An antibody Fv against an N-acetyltransferase domain-containing protein

The starting design was an antibody Fv that sat against its target, an N-acetyltransferase domain-containing protein, mainly through the VH loops. All structures and outcomes described here were computed, and none was measured in an experiment.

Target: MLDKSIPYKEVWMKRPLHLPVSKQSLPSGFSFQFYQIGDEKAWGEIESSVLEFEDQNEAAAYFQRTFAPYPEKLAQQMLFVVAPNGEKIATCTAWQKQIHAQNYPLFHWLAVKPEYQGLGVAKALVAHTLMLFQTLMKEEPTVYLHTQTWSHDAISLYEKYDFSLMSHNLNGTVNDDYPTVVQILNKLKT

Starting design: VH: QVQLVQSGAEVKKPGASVKVSCKGSGYFFIFYDMHWVRQAPGQRLEWIGEIHPELKLARYNQKFKGRVTLTVDISASTAYMELSSLRSEDTAVYYCARVAEYHPAMGIWGQGTLVTVSS VL: DVVMTQSPLSLPVTPGEPASISCRSSQSVLNSYGKNLLNWYLQKPGQSPQLLIYGASNRASGVPDRFSGSGSGTDFTLKISRVEAEDVGVYYCMQSLEVPYTFGQGTKVEIK

Backbone model:
């Protein structure tokens, strides 16, 4: 849920890839499933439900451009959570971006449909996605994510899983928003 | 309509820098990678680099050896290409190109910006 | 760098006749997922390039079906089944598997 009562500032976070991850189970009757052909519709529904896209057609275009070129990676790295009724209701992707032979593991596109929030699904999904990085990208030292201050509840969850704020953008430049981000997040704890 | 509008032609002396802008409209800027390509007179197209606008991560053609910097201003929906230490061989038309809607190939191109480097 | 070599470099054609352009890469452009990262562009006189074909054989949106691409690995072909006056310009193949992405020399197609 976006909290627009606070300033919008860009947030980068990082985590040591090999730091142990606390196990977290899904609620009873829920299960994990890796991407299967056809799941791009479910991905678009989930991400549109949290307002990352204006509509499912935009989500489908993004998926086709970004993920569809890599079907074997999706089958191993894109997770869904399936509710007891068989609906896919949450997703997260253990992704990566390569820049000049440097690989950047990216914790990417965490979303839980609003009607399934508050059940511990996001915690389980974060934990399981981090364990995927440890299995699939074990040579890499660090996992990164990008978010913003309006998602401060998600930032709190990431901190619980040992993500910490970065003072720099991923490209090595200073994140000018960093001092303000620290102030905003500290204020929200009081 | 999706449109990329580039800044106007530039004339520069050797050793100077140039910064070409590319303003996108009609689409959600951060969801589409931006490429830069140049074409010297009578020559083939030459890829300069690409930038992921949300992550601000760029990949470069090493031919330019750190002379090129790709940046974005997300709030202005604008990408920039800066080329420093200009040489006469850098005289070219410079294009920005956004990935296509349904695949990562360069699908939407700006009108081009002529950069002339002369002493 | 992956070298892209086009043949012919100049292709005069009669309207209504077929045209064929070859593109060869110095190494395979097939990625580990079975996709050929090979694209074709047309630059009409005085215009910016436009995408014709992506992934070796897929027509971009709005591209007439007289254009077709084929090939895999290192050898690729663009065919125009019936050349029209609007098809004049320079055709480029491009690989996007390895950075830096690289273009062929171009094939200038002209109506005779």
């Amino acid at each position: 849920m976006l909290d627009k009562s606070i300033p919008y500032k860009e947030v980068w976070m990082k985590r040591p890839l090999h730091l142990p991850v606390s196990k977290q189970s899904l609620p009873s009757g829920f299960s994990f499933q890796f991407y299967q052909i056809g799941d791009e519709k479910a991905w678009g529904e989930i991400e549109s439900s949290v307002l990352e896209f204006e509509d499912q057609n935009e989500a489908a275009a993004y998926f086709q451009r970004t993920f569809a070129p890599y079907p074997e990676k999706l089958a191993q790295q894109m997770l869904f959570v399936v509710a007891p009724n068989g609906e896919k209701i949450a997703t997260c992707t253990a992704w990566q971006k390569q820049i000049h032979a440097q690989n950047y593991p990216l914790f990417h596109w965490l979303a839980v449909k609003p009607e399934y929030q508050g059940l511990g699904v996001a915690k389980a999904l974060v934990a399981h996605t981090l364990m995927l990085f440890q299995t699939l990208m074990k040579e890499e030292p660090t996992v990164y994510l990008h978010t913003q201050t309006w998602s401060h509840d998600a930032i709190s969850l990431y901190e619980k899983y040992d993500f910490s704020l970065m003072s720099h953008n991923l490209n090595g430049t200073v994140n000018d928003d960093y001092p303000t981000v620290v102030q905003i997040l500290n204020k929200l704890k009081t | 309509q999706v449109q990329l509008v580039q800044s106007g032609a530039e004339v520069k002396k050797p050793g100077a820098s140039v910064k070409v802008s590319c303003k996108g409209s009609g689409y959600f800027f951060i969801f589409y990678d931006m490429h830069w390509v140049r074409q010297a007179p009578g020559q083939r197209l030459e890829w300069i680099g690409e930038i992921h606008p949300e992550l601000k991560l760029a990949r470069y053609n090493q031919k330019f050896k750190g002379r090129v910097t790709l940046t974005v201003d997300i709030s202005a929906s604008t990408a920039y290409m800066e080329l420093s230490s200009l040489r006469s061989e850098d005289t070219a038309v410079y294009y920005c190109a956004r990935v296509a809607e349904y695949h990562p190939a360069m699908g939407i191109w700006g009108q081009g910006t002529l950069v002339t480097v002369s002493s | 760098d992956v070298v892209m070599t086009q043949s012919p470099l100049s292709l005069p054609v009669t309207p209504g006749e077929p045209a064929s352009i070859s593109c060869r890469s110095s190494q395979s452009v097939l990625n580990s997922y079975g996709k050929n990262l090979l694209n074709w562009y047309l630059q009409k006189p005085g215009q910016s390039p436009q995408l014709l074909i992506y992934g070796a054989s897929n027509r971009a949106s709005g591209v007439p079906d007289r254009f077709s691409g084929s090939g895999s690995g290192t050898d690729f072909t663009l065919k125009i089944s019936r050349v029209e006056a609007e098809d004049v310009g320079v055709y480029y193949c491009m690989q996007s598997l390895e950075v830096p992405y690289t273009f062929g020399q171009g094939t200038k197609v002209e109506i005779k």

Numbering is sequential along each chain, and binder residues are marked VH or VL. In CDR-H1, VH F31 lay against target F53, Y62 and W109. CDR-H2 reached target W12, K97, I99 and H146 on the strands, while CDR-H3 covered the helix bearing target A61, Q64 and R65. VL Y33 rested on target Y70, P71 and E72. Each trial was compared with the parent, the best design up to that point.

Trial 1, VH Y32E + VL Y33R, weakened predicted binding. VH Y32 had leaned on target R65, and VL Y33 on the stretch around target P71. The new charges looked complementary to target R65 and E72, but the variant could not be placed reliably. Losing either aromatic ring may have outweighed any attraction.

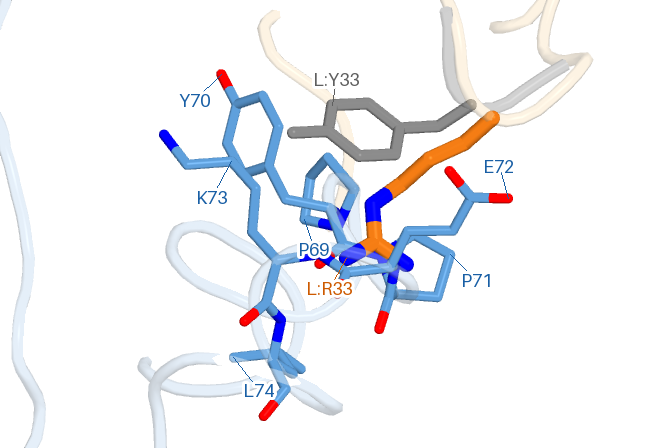
VL Y33R laid onto the parent's pose near target Y70, P71 and E72, with the old side chain gray, the new one orange and the target blue. Here and below, any dashes link polar atoms that lie close in one sampled model; only those that persist from model to model count as bonds in the text.

In trial 2, VH Y32W + VH E54V came out behind in the prediction. The pair enlarged the ring beside target R65 and removed a carboxylate that had hydrogen-bonded to target H146. No dependable pose emerged, and the two effects could not be separated.

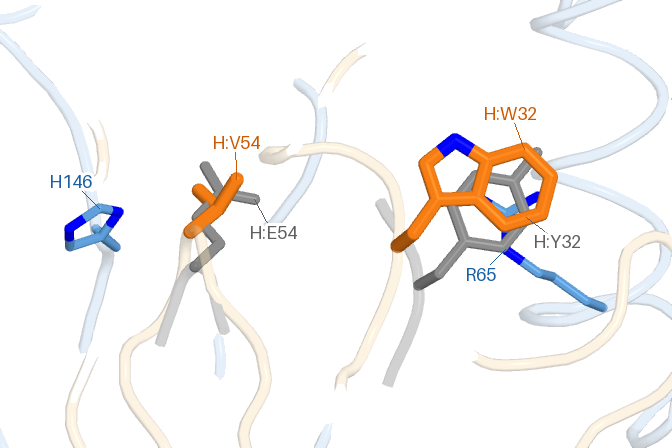
VH Y32W + VH E54V, with target R65 and H146.

Trial 3, VH P104N, gave a poorer predicted binder. The proline had lain against target R65. Asparagine allows a loop more freedom, which may have been costly in this parent, but the binding mode was too uncertain to tell.

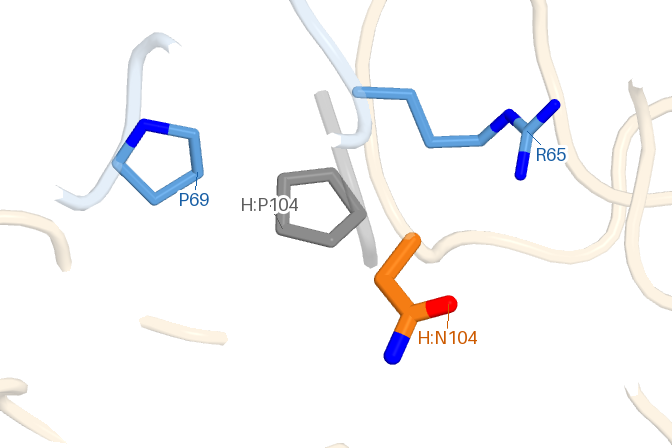
VH P104N, with target R65 and P69.

With VH H103A in trial 4, predicted binding was weaker. The histidine had only grazed target R65, and the variant had no clear placement, so contacts did not explain the loss. The ring may have helped shape CDR-H3.

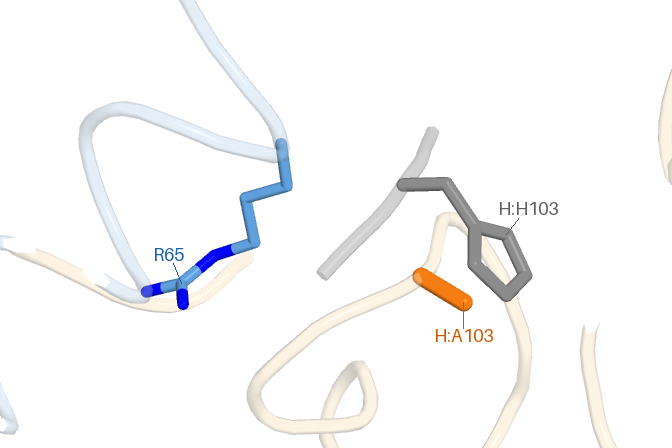
VH H103A beside target R65.

Trial 5, VH P104W, fell behind in the prediction, leaving the starting design as the parent. A bulky indole replaced the compact proline next to target R65. Crowding was a plausible cause, though there was no trustworthy pose to confirm it.

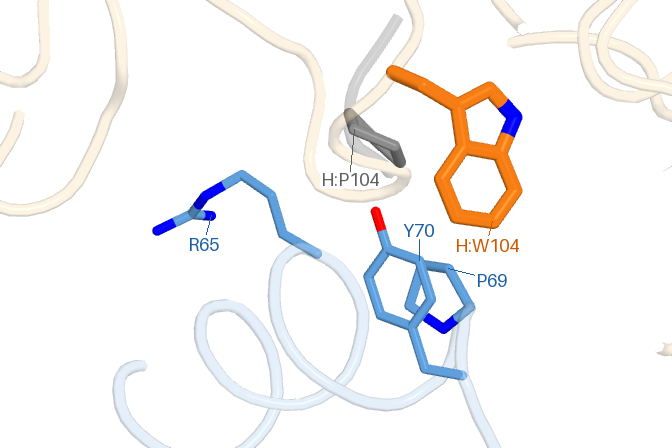
VH P104W laid onto the parent's pose, with target R65, P69 and Y70.

Trial 6, VH I30R, made predicted binding far stronger and was carried forward. The isoleucine in CDR-H1 had made no consistent contact, whereas arginine just reached target E52. So light a touch hardly accounted for so large a gain. However, target E52, E54 and E58 formed an acidic stretch, and a positive charge may have helped through longer-range attraction.

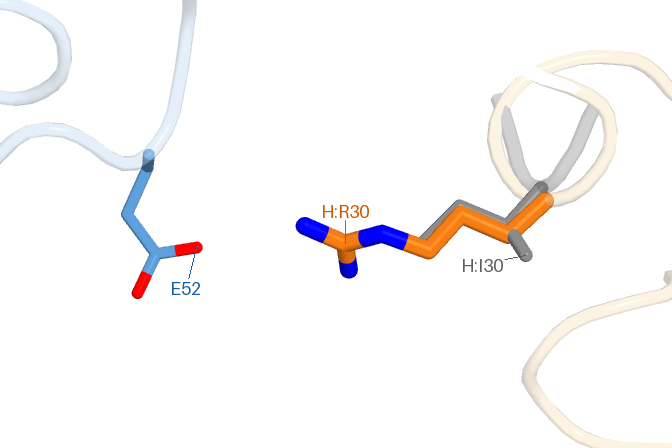
VH I30R beside target E52.

In trial 7, VH E54M left predicted binding about the same and was not kept. The glutamate had rested on target H146, while methionine lay against target W109 instead. One ring contact apparently replaced another of similar value, suggesting that the negative charge was dispensable.

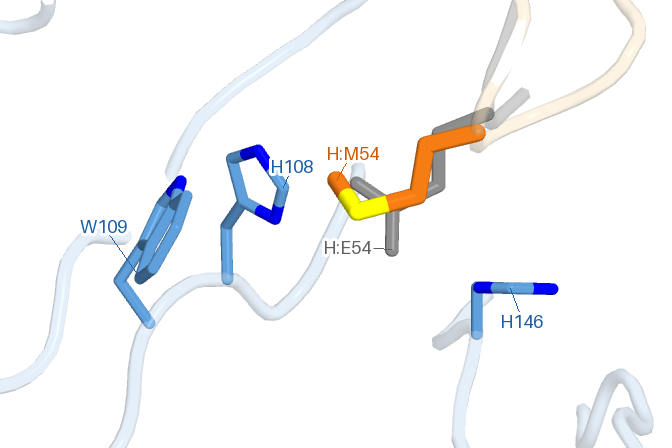
VH E54M, with target H108, W109 and H146.

Trial 8, VH Y102W + VL N31R, produced a far poorer predicted binder. VH Y102 had fitted against target A61 and Q64, and VL N31 had brushed target P69. The variant found no convincing pose. Either the larger ring at the helix or the long, charged side chain in CDR-L1 could have been responsible.

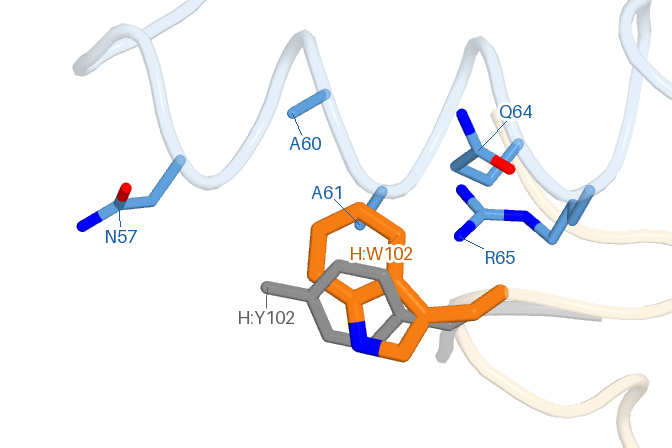
VH Y102W laid onto the parent's pose, with target A61, Q64 and R65.

VH F28T, in trial 9, came out ahead in the prediction and became the parent. The phenylalanine had pressed against target E54 and E58, whereas threonine hydrogen-bonded to target E58. A small hydroxyl-bearing side chain probably suited this acidic surface better than a hydrophobic ring. The gain came despite lost contacts between VH R59 and target I99, VH Q62 and target H100, and VH P104 and target P69.

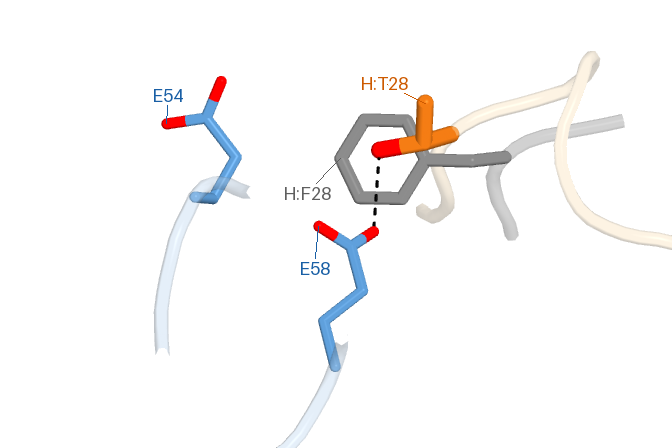
VH F28T, with target E54 and E58.

Trial 10, VL Y33M, was about level in the prediction, so the tyrosine stayed. Its ring had covered target Y70 and P71. Methionine kept only the proline contact, while VH R59 returned to target I99. A flexible nonpolar side chain seemed an adequate replacement here.

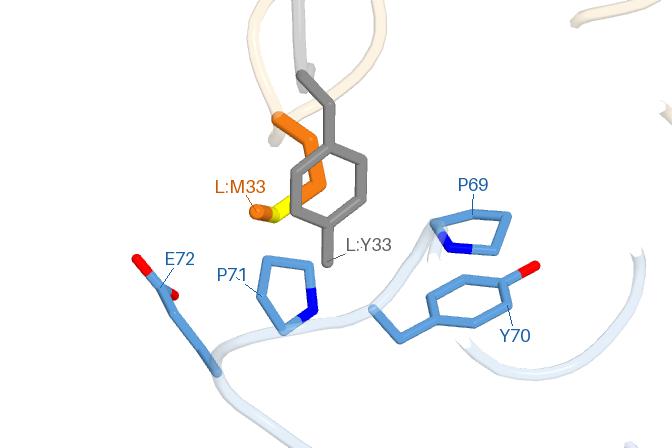
VL Y33M, with target P69, Y70, P71 and E72.

In trial 11, VH P104N strengthened predicted binding and was retained. In this parent the proline no longer held a stable contact. Asparagine settled against target R65 and hydrogen-bonded to its backbone, something a proline side chain cannot do. The same substitution had lost in trial 3, so its value apparently depended on VH I30R, VH F28T or both being in place.

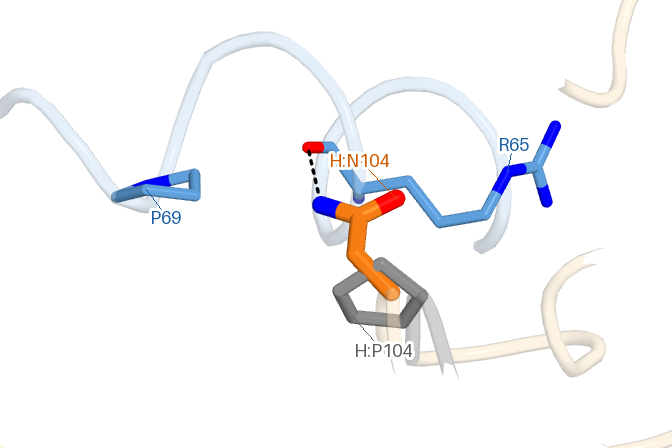
VH P104N beside target R65 and P69.

Trial 12, VH L57Q, was a poorer predicted binder. Leucine had nestled among target K97, I99 and L170. Glutamine kept target K97 and I99 and hydrogen-bonded to the backbone of target Q98, but lost target L170. Elsewhere, VH I74 met target Y8. The new contacts probably could not repay the cost of putting an amide in a largely nonpolar patch.

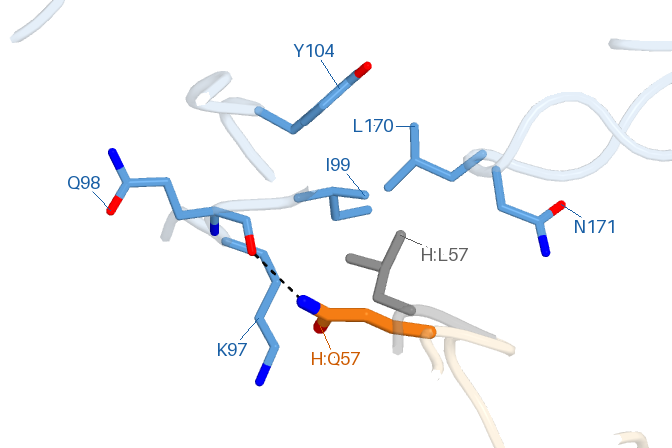
VH L57Q, with target K97, Q98, I99 and L170.

Trial 13, VH E54M + VL Y101H, came out ahead in the prediction, and both substitutions were carried forward. Methionine exchanged the glutamate's packing on target H146 for glancing contacts with target W12, Y62, W109 and H146, aromatic surroundings that generally suit a thioether. VL position 101, in CDR-L3, had no persistent target contact before or after. VH E54M alone had been neutral in an earlier parent and VL Y101H was never isolated, so the gain belonged to the pair.

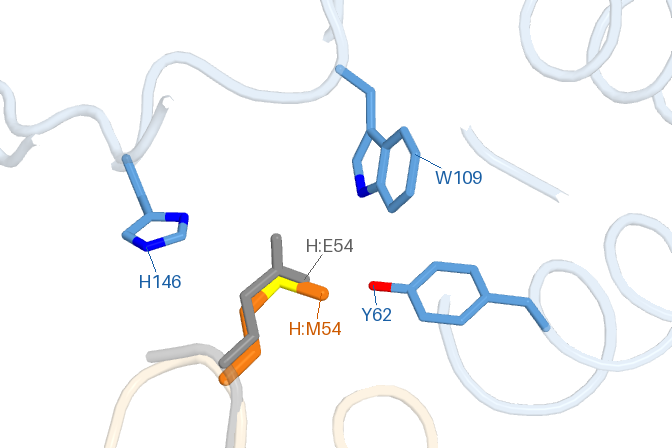
VH E54M, with target Y62, W109 and H146.

With VH F31V + VH K56Q in trial 14, predicted binding was weaker. Valine preserved the contacts with target F53, Y62 and W109 and the backbone hydrogen bond to target R65, but no longer reached target E58. At VH position 56, a hydrogen bond to target E10 replaced the backbone bond to target N171. VH R30 gained a salt bridge and a hydrogen bond with target E52, and VH T28 a backbone bond to target E58, while VH Y60 lost target H100 and VL Y33 lost target E72. Valine may have filled the aromatic cluster less well, but either substitution could have caused the loss.

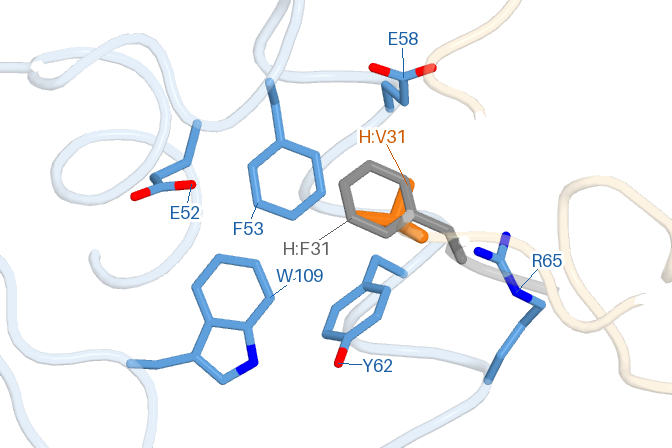
VH F31V, with target F53, E58, Y62, R65 and W109.

Trial 15, VH E101L, came out behind in the prediction. Like glutamate, leucine lay on target A61 and bonded through its backbone to target R65. The differences were elsewhere: VH L55 gained target H146, but VH R59, VH Y60 and VH Y102 lost their contacts with target I99, H100 and Q64, respectively. A negative charge near target R65 may have helped hold the Fv in position, although no salt bridge was seen.

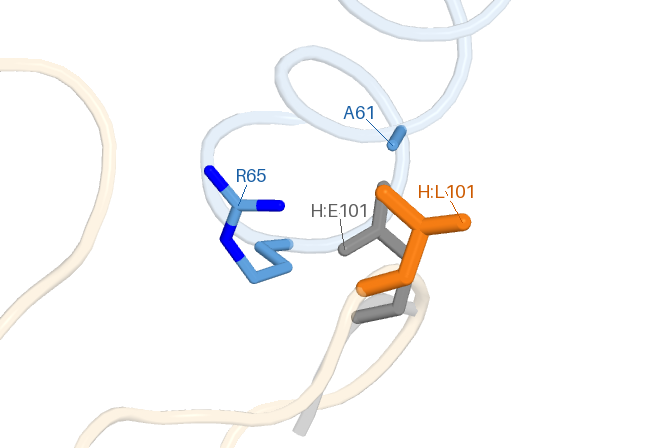
VH E101L, with target A61 and R65.

Trial 16, VH E101Y, made predicted binding far weaker. Glutamate had sat by target A61 and R65, but the tyrosine variant could not be positioned with confidence. It removed the same charge as leucine and added more bulk beside the helix, which may explain the larger loss.

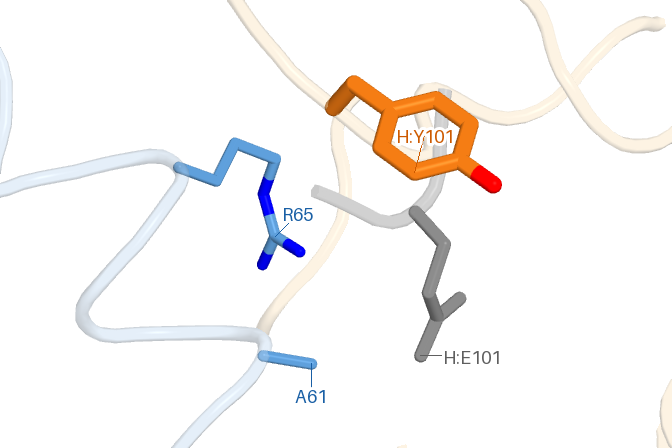
VH E101Y, with target A61 and R65.

The best design overall came from trial 13 and carried VH F28T + VH I30R + VH E54M + VH P104N + VL Y101H. It was a far better predicted binder than the start, with a confidently modelled interface.

Final design: VH: QVQLVQSGAEVKKPGASVKVSCKGSGYTFRFYDMHWVRQAPGQRLEWIGEIHPMLKLARYNQKFKGRVTLTVDISASTAYMELSSLRSEDTAVYYCARVAEYHNAMGIWGQGTLVTVSS VL: DVVMTQSPLSLPVTPGEPASISCRSSQSVLNSYGKNLLNWYLQKPGQSPQLLIYGASNRASGVPDRFSGSGSGTDFTLKISRVEAEDVGVYYCMQSLEVPHTFGQGTKVEIK

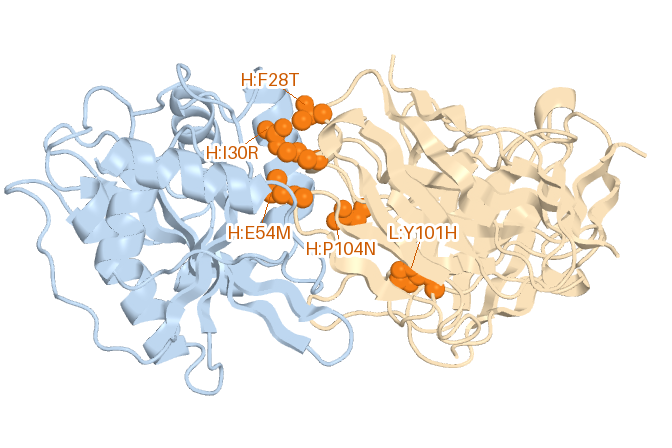
The whole final complex, with the target pale blue, the binder pale orange and the side chains that differ from the start as orange spheres.

Against this target, the predictions favored a positive VH R30 and a small, polar VH T28 facing the acidic stretch from target E52 to E58. Nonpolar side chains carried much of the interface: VH F31 on target F53, Y62 and W109, VH L55 on target W12, K97 and L106, and VH L57 on target K97, I99 and L170. Around target A61, Q64 and R65, the favored design kept VH Y32, VH V99, VH Y102 and VH H103, with an acidic VH E101 and, once CDR-H1 had changed, a hydrogen-bonding VH N104. VH M54 and VL H101 were favored together, and VL position 33 accepted tyrosine or methionine.

The predictions disfavored leucine or tyrosine at VH position 101, alanine at VH 103, tryptophan at VH 104 and glutamine at VH 57. Replacements of VH F31, VH Y32 and VH Y102 also lost, although each was tested only alongside another substitution. Added hydrogen bonds were no guarantee of stronger predicted binding when existing packing was given up with them.